Design review of a nanobody against CcgAII

The surface that this nanobody covered on CcgAII, a protein from Betaproteobacteria, was a patch of helices and adjoining loops, with aromatic and aliphatic side chains lying among charged ones. Every structure and every effect on binding described here came from computational prediction, and none was measured.

Target sequence: MNVEHEGFQESRWGDMCVSMAAEATRRCAQSYDLYVQMFSELVDLKVGGLPADIRARAIARAERWDYLSAEGRAKVQQELADGGYCSHGLDRACCPVGCGDQ

Starting nanobody: QVQLQESGGGLVQPGGSLRLSCAASGRTFGLGVMGWFRQAPGKGREFVASIGGYSRYTDYTDSVKGRFTISRDNAKNTMYLQMNNLKPEDTATYYCARLSFPPEEITEESVDHWGQGTQVTVSS

Residues are numbered sequentially along each chain, not by an antibody scheme. Each candidate was made from, and compared with, the best design so far, called the parent sequence. All mutations were in the binder.

The first candidate combined G53R in CDR2 with S100P in CDR3. Gly53 had made a backbone hydrogen bond to the target's Asp66, while Ser100 had no steady contact. Compared with the parent sequence, the candidate showed a gain in predicted affinity, and both mutations were carried forward. Arg53 kept the backbone bond, lay against the target's Tyr32 and formed a salt bridge with its Asp33. Pro100 grazed Tyr32, and the binder's Pro102 also reached that ring, although the binder's Tyr54 and Ser55 gave up some contacts. Better coverage of Tyr32 may have helped, but neither mutation was tested alone.

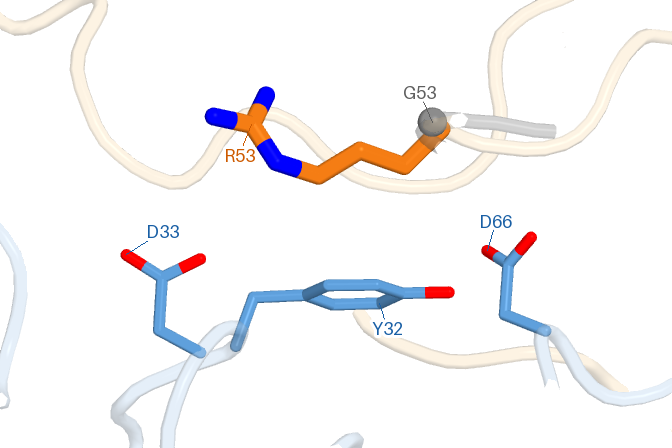
G53R is shown with the target's Tyr32, Asp33 and Asp66, with the old side chain gray, the new one orange and target residues blue. Here and below, any dashes link polar atoms that lie close in one sampled model; the text counts only contacts that most of the models share.

Next came Y57V with P100V. Tyr57, in CDR2, had rested against the target's Glu63 and Arg64, and Pro100 had only brushed Tyr32. In terms of predicted binding, the pair was a large step backward. Val100 brushed Tyr32 much as proline had, whereas Val57 kept Glu63 but lost Arg64. This suggested that valine was too short to replace the ring at position 57, though the proline change could have contributed.

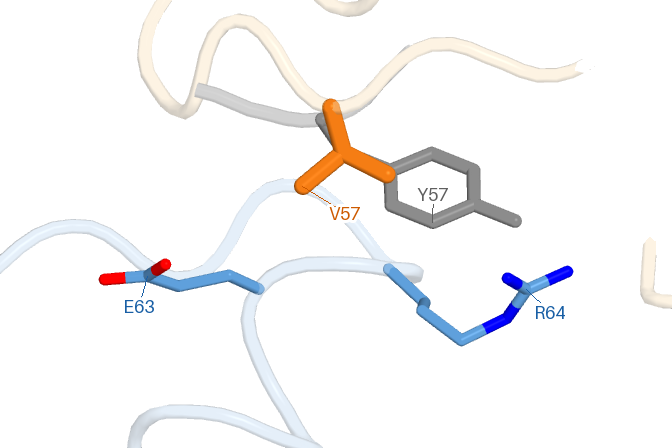
Y57V is shown with the target's Glu63 and Arg64.

F29R and P102A were then tried together. Phe29, in CDR1, had touched the target's Tyr85 and Gly89, and Pro102 had sat against its Tyr32, Tyr35 and Trp65. In this variant, modelled recognition of the target was poorer. Arg29 lay against Leu80 and Tyr85, while Ala102 retained only Tyr35. The binder's Arg53 also lost its salt bridge, and CDR3 lost touch with the target's Thr25 and Val18. Proline probably filled the aromatic cluster and braced the loop better than alanine, but the effects of the two mutations could not be separated.

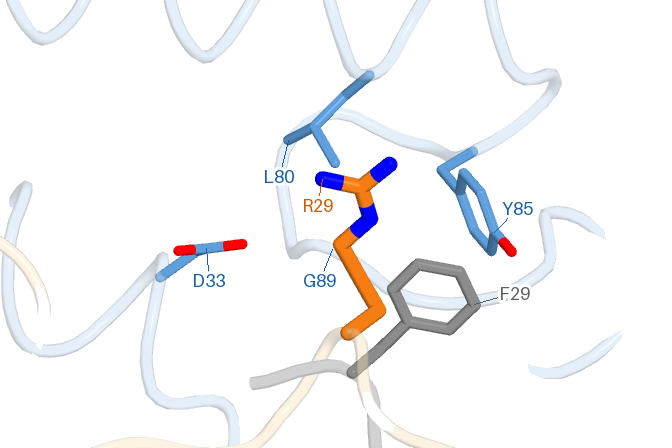
F29R is shown with the target's Asp33, Leu80, Tyr85 and Gly89.

Another candidate paired Y54F with F101L. Tyr54 had contacted the target's Val36, Leu68 and Val76, and Phe101 had spanned its Thr25, Cys28, Gln30, Tyr32 and Tyr35. This mutant looked like a step backward in the prediction. Phe54 touched Val36, Asp66 and Leu68 but not Val76, and Leu101 no longer reached Thr25 or Gln30. Both replacements were hydrophobic but smaller, so incomplete filling of either site could explain the result.

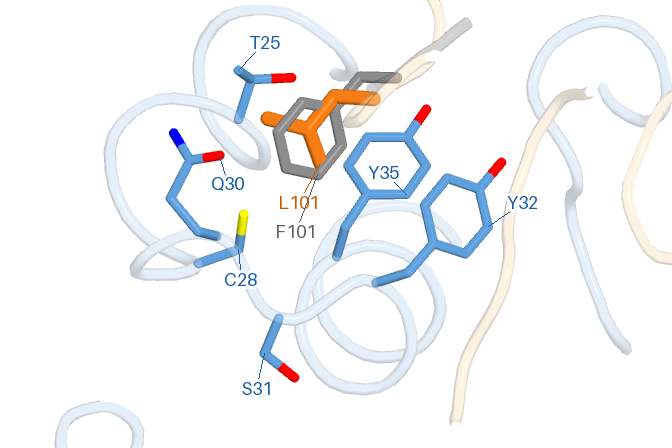
F101L is shown with the target's Thr25, Cys28, Gln30, Ser31, Tyr32 and Tyr35.

F101V alone then changed the ring that had spanned that same site, from the target's Thr25 to Tyr35. The variant gave a loss of predicted affinity. Val101 touched only Thr25, leaving both tyrosines behind. Here the cost belonged to one position, and the likely reason was that a short, branched side chain could not cover the area that a flat aromatic ring did.

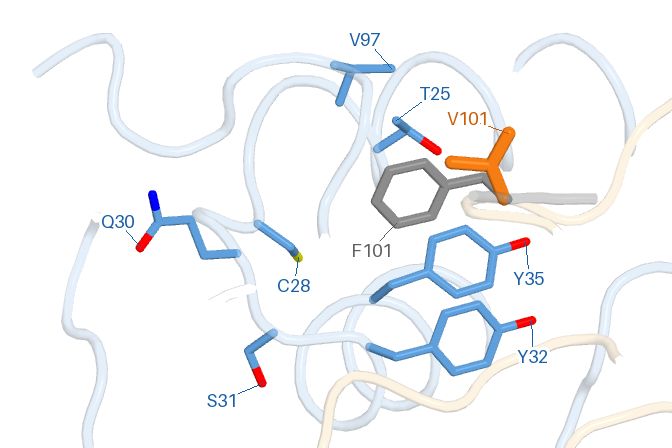
F101V is shown with the target's Thr25, Cys28, Gln30, Ser31, Tyr32, Tyr35 and Val97.

R53K was combined with F101E. Arg53 had engaged the target's Tyr32, Asp33 and Asp66, and Phe101 had occupied the site beside Cys28 and Tyr35. The binder with this pair was predicted to be weaker than the parent sequence. Lys53 reproduced the arginine's contacts, including the salt bridge, while Glu101 held only Thr25. The glutamate was the likelier cause, since it left the same surface uncovered as valine and brought a charge to a largely nonpolar site.

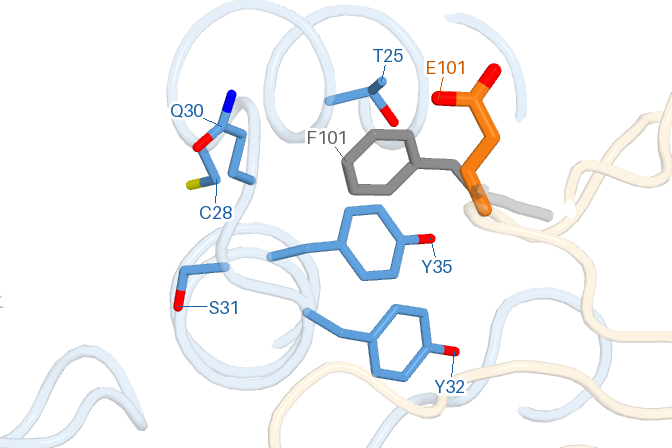
F101E is shown with the target's Thr25, Cys28, Gln30, Ser31, Tyr32 and Tyr35.

The following candidate carried R27K and Y57R. Arg27, in CDR1, had no steady target contact, and Tyr57 had lain along the target's Glu63 and Arg64. Relative to the parent sequence, it showed a large loss of predicted affinity, and the binder shifted its pose. Lys27 made no steady contact either, and Arg57 touched Arg64 but not Glu63. Length alone apparently did not replace the tyrosine ring, and a positive charge beside the target's arginine may have added to the cost.

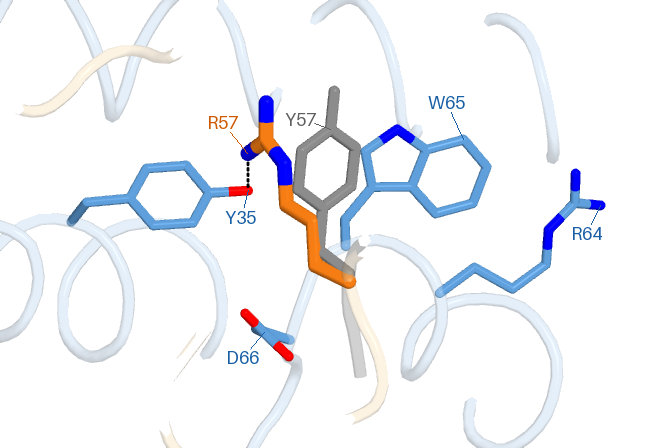
Y57R is shown with the target's Tyr35, Arg64, Trp65 and Asp66, with the old binder laid onto the new pose.

Y57L changed only the tyrosine that had rested on the target's Glu63 and Arg64. For modelled binding, it was a major setback. The complex could not be placed reliably, so no new contacts could be read. With valine, arginine and leucine all appearing in much poorer candidates, the site seemed to need something tyrosine supplied, plausibly a flat face against the long target side chains, together with a polar tip.

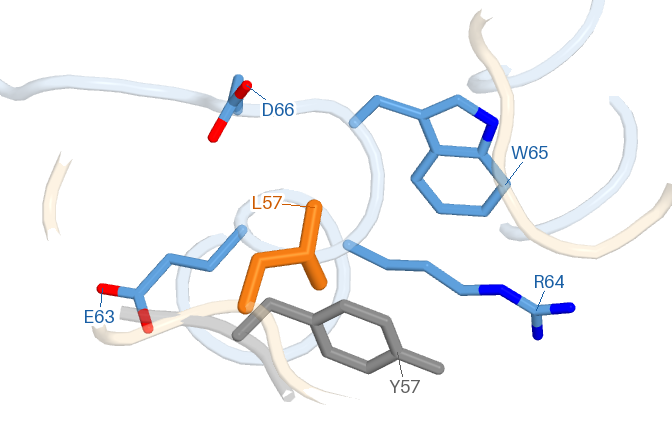
Y57L is shown with the target's Glu63, Arg64, Trp65 and Asp66, with the variant laid onto the earlier design's pose.

F29S and Y54I replaced two aromatic residues at once. Phe29 had met the target's Tyr85 and Gly89, and Tyr54 its Val36, Leu68 and Val76. Predicted recognition of the target was far poorer, and again no trustworthy pose emerged. Isoleucine may have fitted the tyrosine's site badly, but there were no contacts to confirm this, and the serine could have shared the blame.

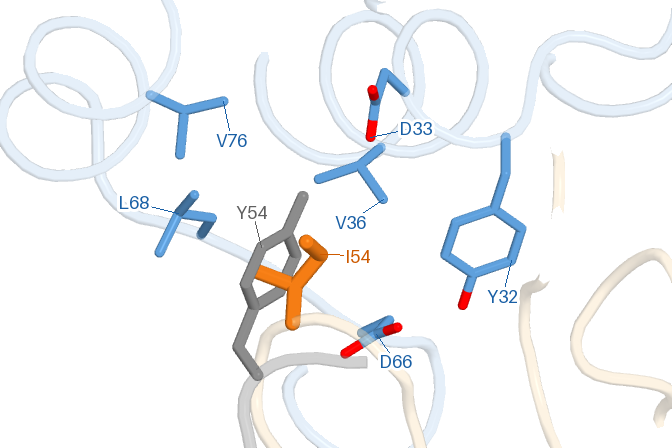
Y54I is shown with the target's Tyr32, Asp33, Val36, Asp66, Leu68 and Val76.

G30N in CDR1 came with R56G in CDR2. Gly30 had only skimmed the target's Tyr32, while Arg56 had formed a salt bridge with its Glu63. This mutant looked like an improvement in the prediction and became the parent sequence. Asn30 hydrogen-bonded to the backbone of the target's Gln30 and Tyr32, and Gly56 had no steady contact. The binder's Tyr54 and Ser55 regained hydrogen bonds at Asp66 and Glu63, respectively, while Arg53 lost its salt bridge and Phe29 left Tyr85. The new bonds, or extra freedom in CDR2 from glycine, may have outweighed the lost charge pairs, though neither mutation could be credited alone.

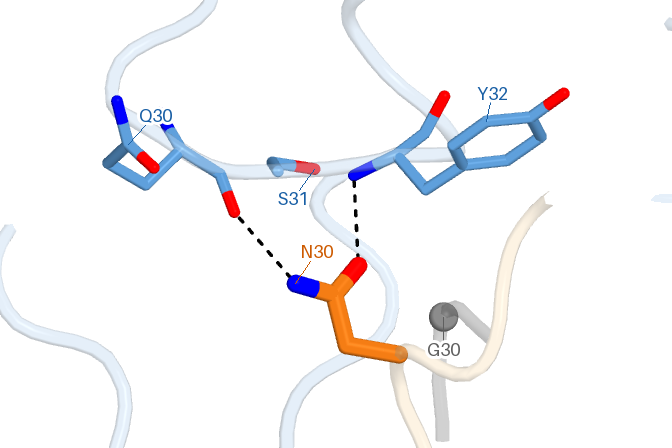
G30N is shown with the target's Gln30, Ser31 and Tyr32.

Y54E followed. Tyr54 had by then been hydrogen-bonded to the target's Asp33 and Asp66 and had nestled against its Val36, Leu68 and Val76. The result was a drop in predicted affinity. Glu54 kept the backbone bond to Asp66 and still touched Val36 and Leu68, but it lost Val76 and put a negative charge close to Asp33. Repulsion in place of a hydrogen bond, along with less hydrophobic coverage, probably accounted for the drop.

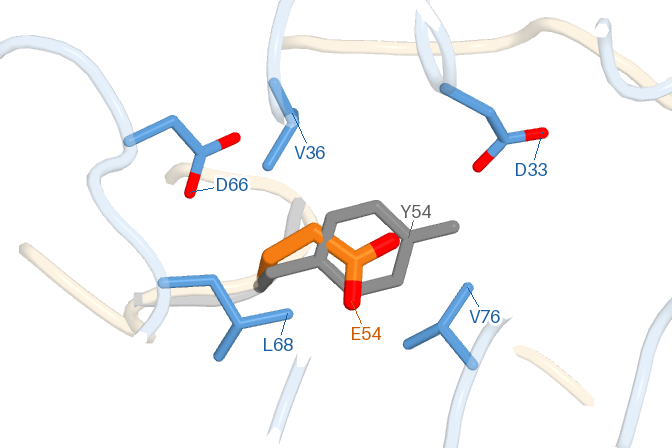
Y54E is shown with the target's Asp33, Val36, Asp66, Leu68 and Val76.

G52M added a side chain in CDR2 where glycine had made only glancing contact with the target's Asp66. The binder with this mutation was predicted to be stronger than the parent sequence, and it was carried forward. Met52 lay against Arg64 and Asp66. The binder's Tyr54 regained contact with the target's Tyr32, and its Tyr57 gained a hydrogen bond to Arg64. The flexible, uncharged methionine apparently filled spare room and may have helped seat the neighboring tyrosines.

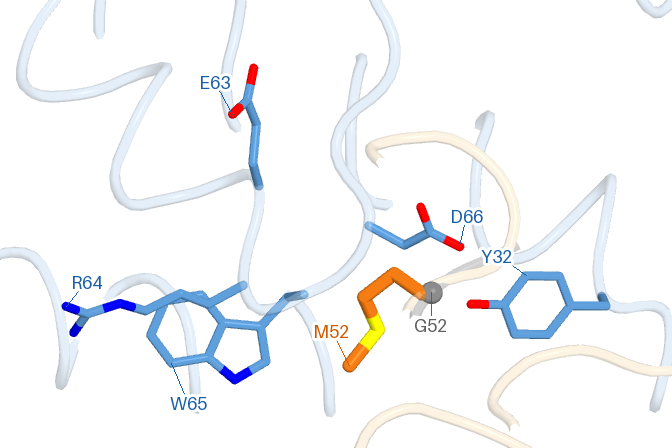
G52M is shown with the target's Tyr32, Glu63, Arg64, Trp65 and Asp66.

F29E was next paired with P103V. Phe29 had been resting on the target's Gly89, and Pro103 had just grazed its Trp65. In terms of predicted binding, this was neither a gain nor a loss, and the parent sequence stayed. Glu29 brushed Gly89 and Leu90, Val103 made no steady contact, and the binder's Met52 slipped off Arg64. Both mutated positions seemed peripheral in this design.

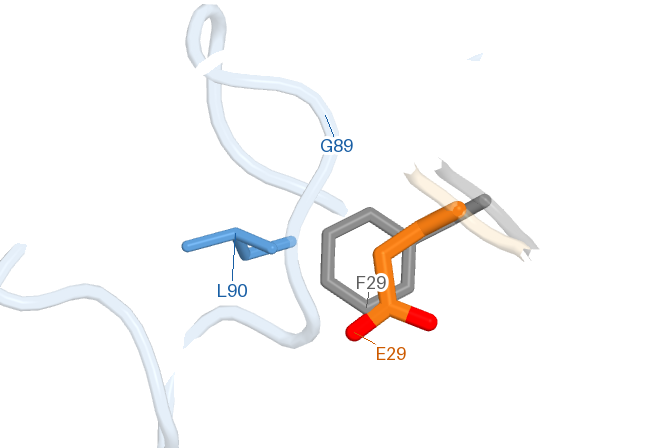
F29E is shown with the target's Gly89 and Leu90.

F29I with P103Y changed the same two residues, which had lain by the target's Gly89 and Trp65, respectively. Modelled recognition was intact but no better, so neither was kept. Ile29 reached Leu80 and Tyr85 as well as Gly89, while Tyr103 found no steady partner. The added contacts brought no evident benefit, again suggesting that this edge contributed little.

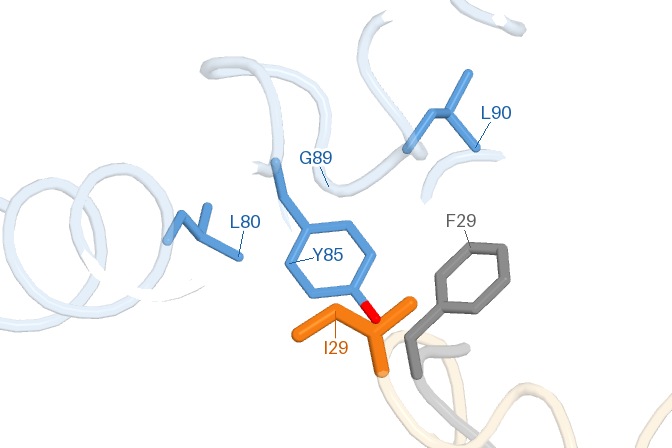
F29I is shown with the target's Leu80, Tyr85, Gly89 and Leu90.

E108A and S110D altered two CDR3 residues that had no steady contact with the target. The mutant looked like a wash in the prediction and was not retained. Neither new side chain engaged the target, so moving the negative charge along this stretch presumably went unfelt at the interface.

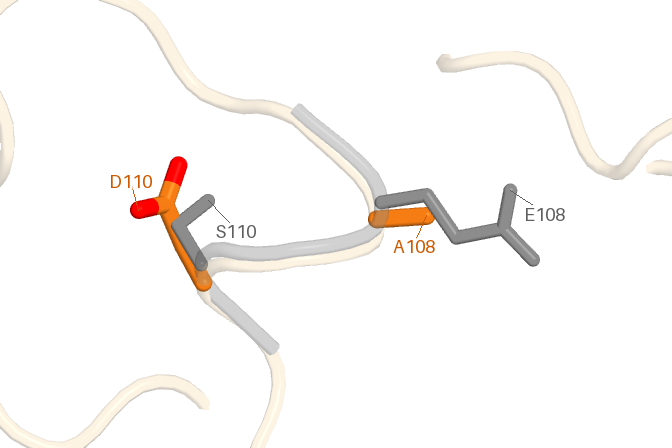
E108A and S110D are shown, with no target residue close enough to be drawn.

S55K replaced a CDR2 serine that had hydrogen-bonded to the target's Asp66 and to the backbone of its Glu63. The variant came out lower in predicted affinity. Lys55 formed a salt bridge with Glu63, touched Leu68 and kept the backbone bond to Asp66, but the serine's other hydrogen bonds disappeared. The binder's Val33 also lost contact with the target's Tyr32. A flexible charge pair was probably poor compensation for a small hydroxyl group that fitted closely.

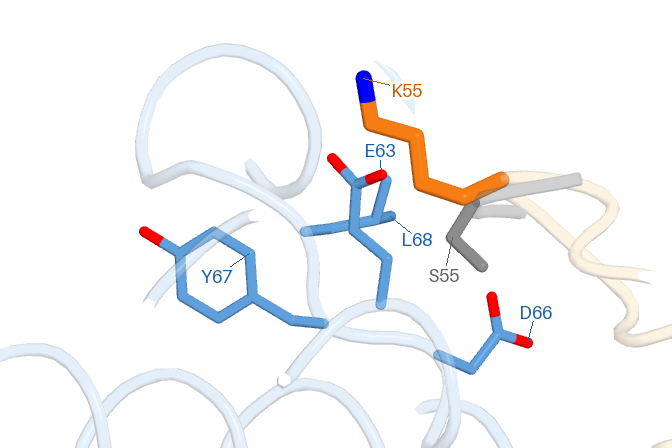
S55K is shown with the target's Glu63, Asp66, Tyr67 and Leu68.

The best design overall was the G52M candidate, which carried G30N, G52M, G53R, R56G and S100P. Its predicted binding was far better than that of the starting nanobody, and its interface was modelled with confidence.

Final nanobody: QVQLQESGGGLVQPGGSLRLSCAASGRTFNLGVMGWFRQAPGKGREFVASIMRYSGYTDYTDSVKGRFTISRDNAKNTMYLQMNNLKPEDTATYYCARLPFPPEEITEESVDHWGQGTQVTVSS

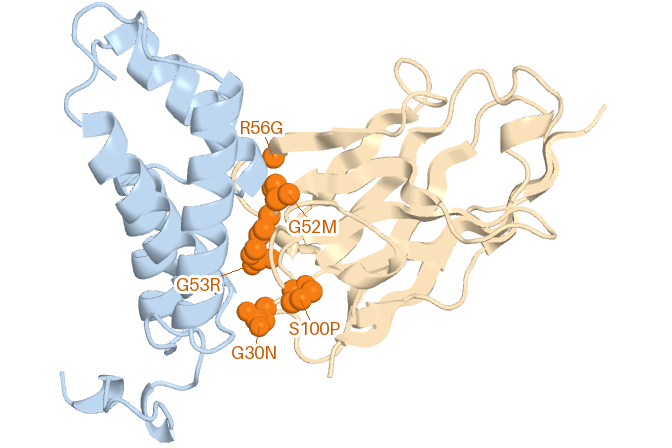
The final complex is shown with the target pale blue, the binder pale orange and the side chains that differ from the start as orange spheres.

Taken together, the predictions favored three aromatic anchors on the binder: Tyr57 against the target's Glu63 and Arg64, Tyr54 between its Asp33 and the hydrophobic Val36, Leu68 and Val76, and Phe101 across the site lined by Thr25, Cys28, Tyr32 and Tyr35. Around these they favored a small hydrogen-bonding serine at binder position 55, a flexible, uncharged methionine at 52 and, less certainly, proline at 102 against the target's aromatic cluster. Asn30 with Gly56, and Arg53 with Pro100, were supported only as pairs. Binder positions 29, 103, 108 and 110 appeared tolerant in the final design.

The predictions argued against shrinking the aromatic anchors or giving them a charge, with position 57 looking especially sensitive and an acid at 54 clashing with the target's Asp33. They also argued against trading close-fitting hydrogen bonds for a salt bridge, since the modelled interface seemed to depend more on shape and hydrogen bonding than on charge pairing.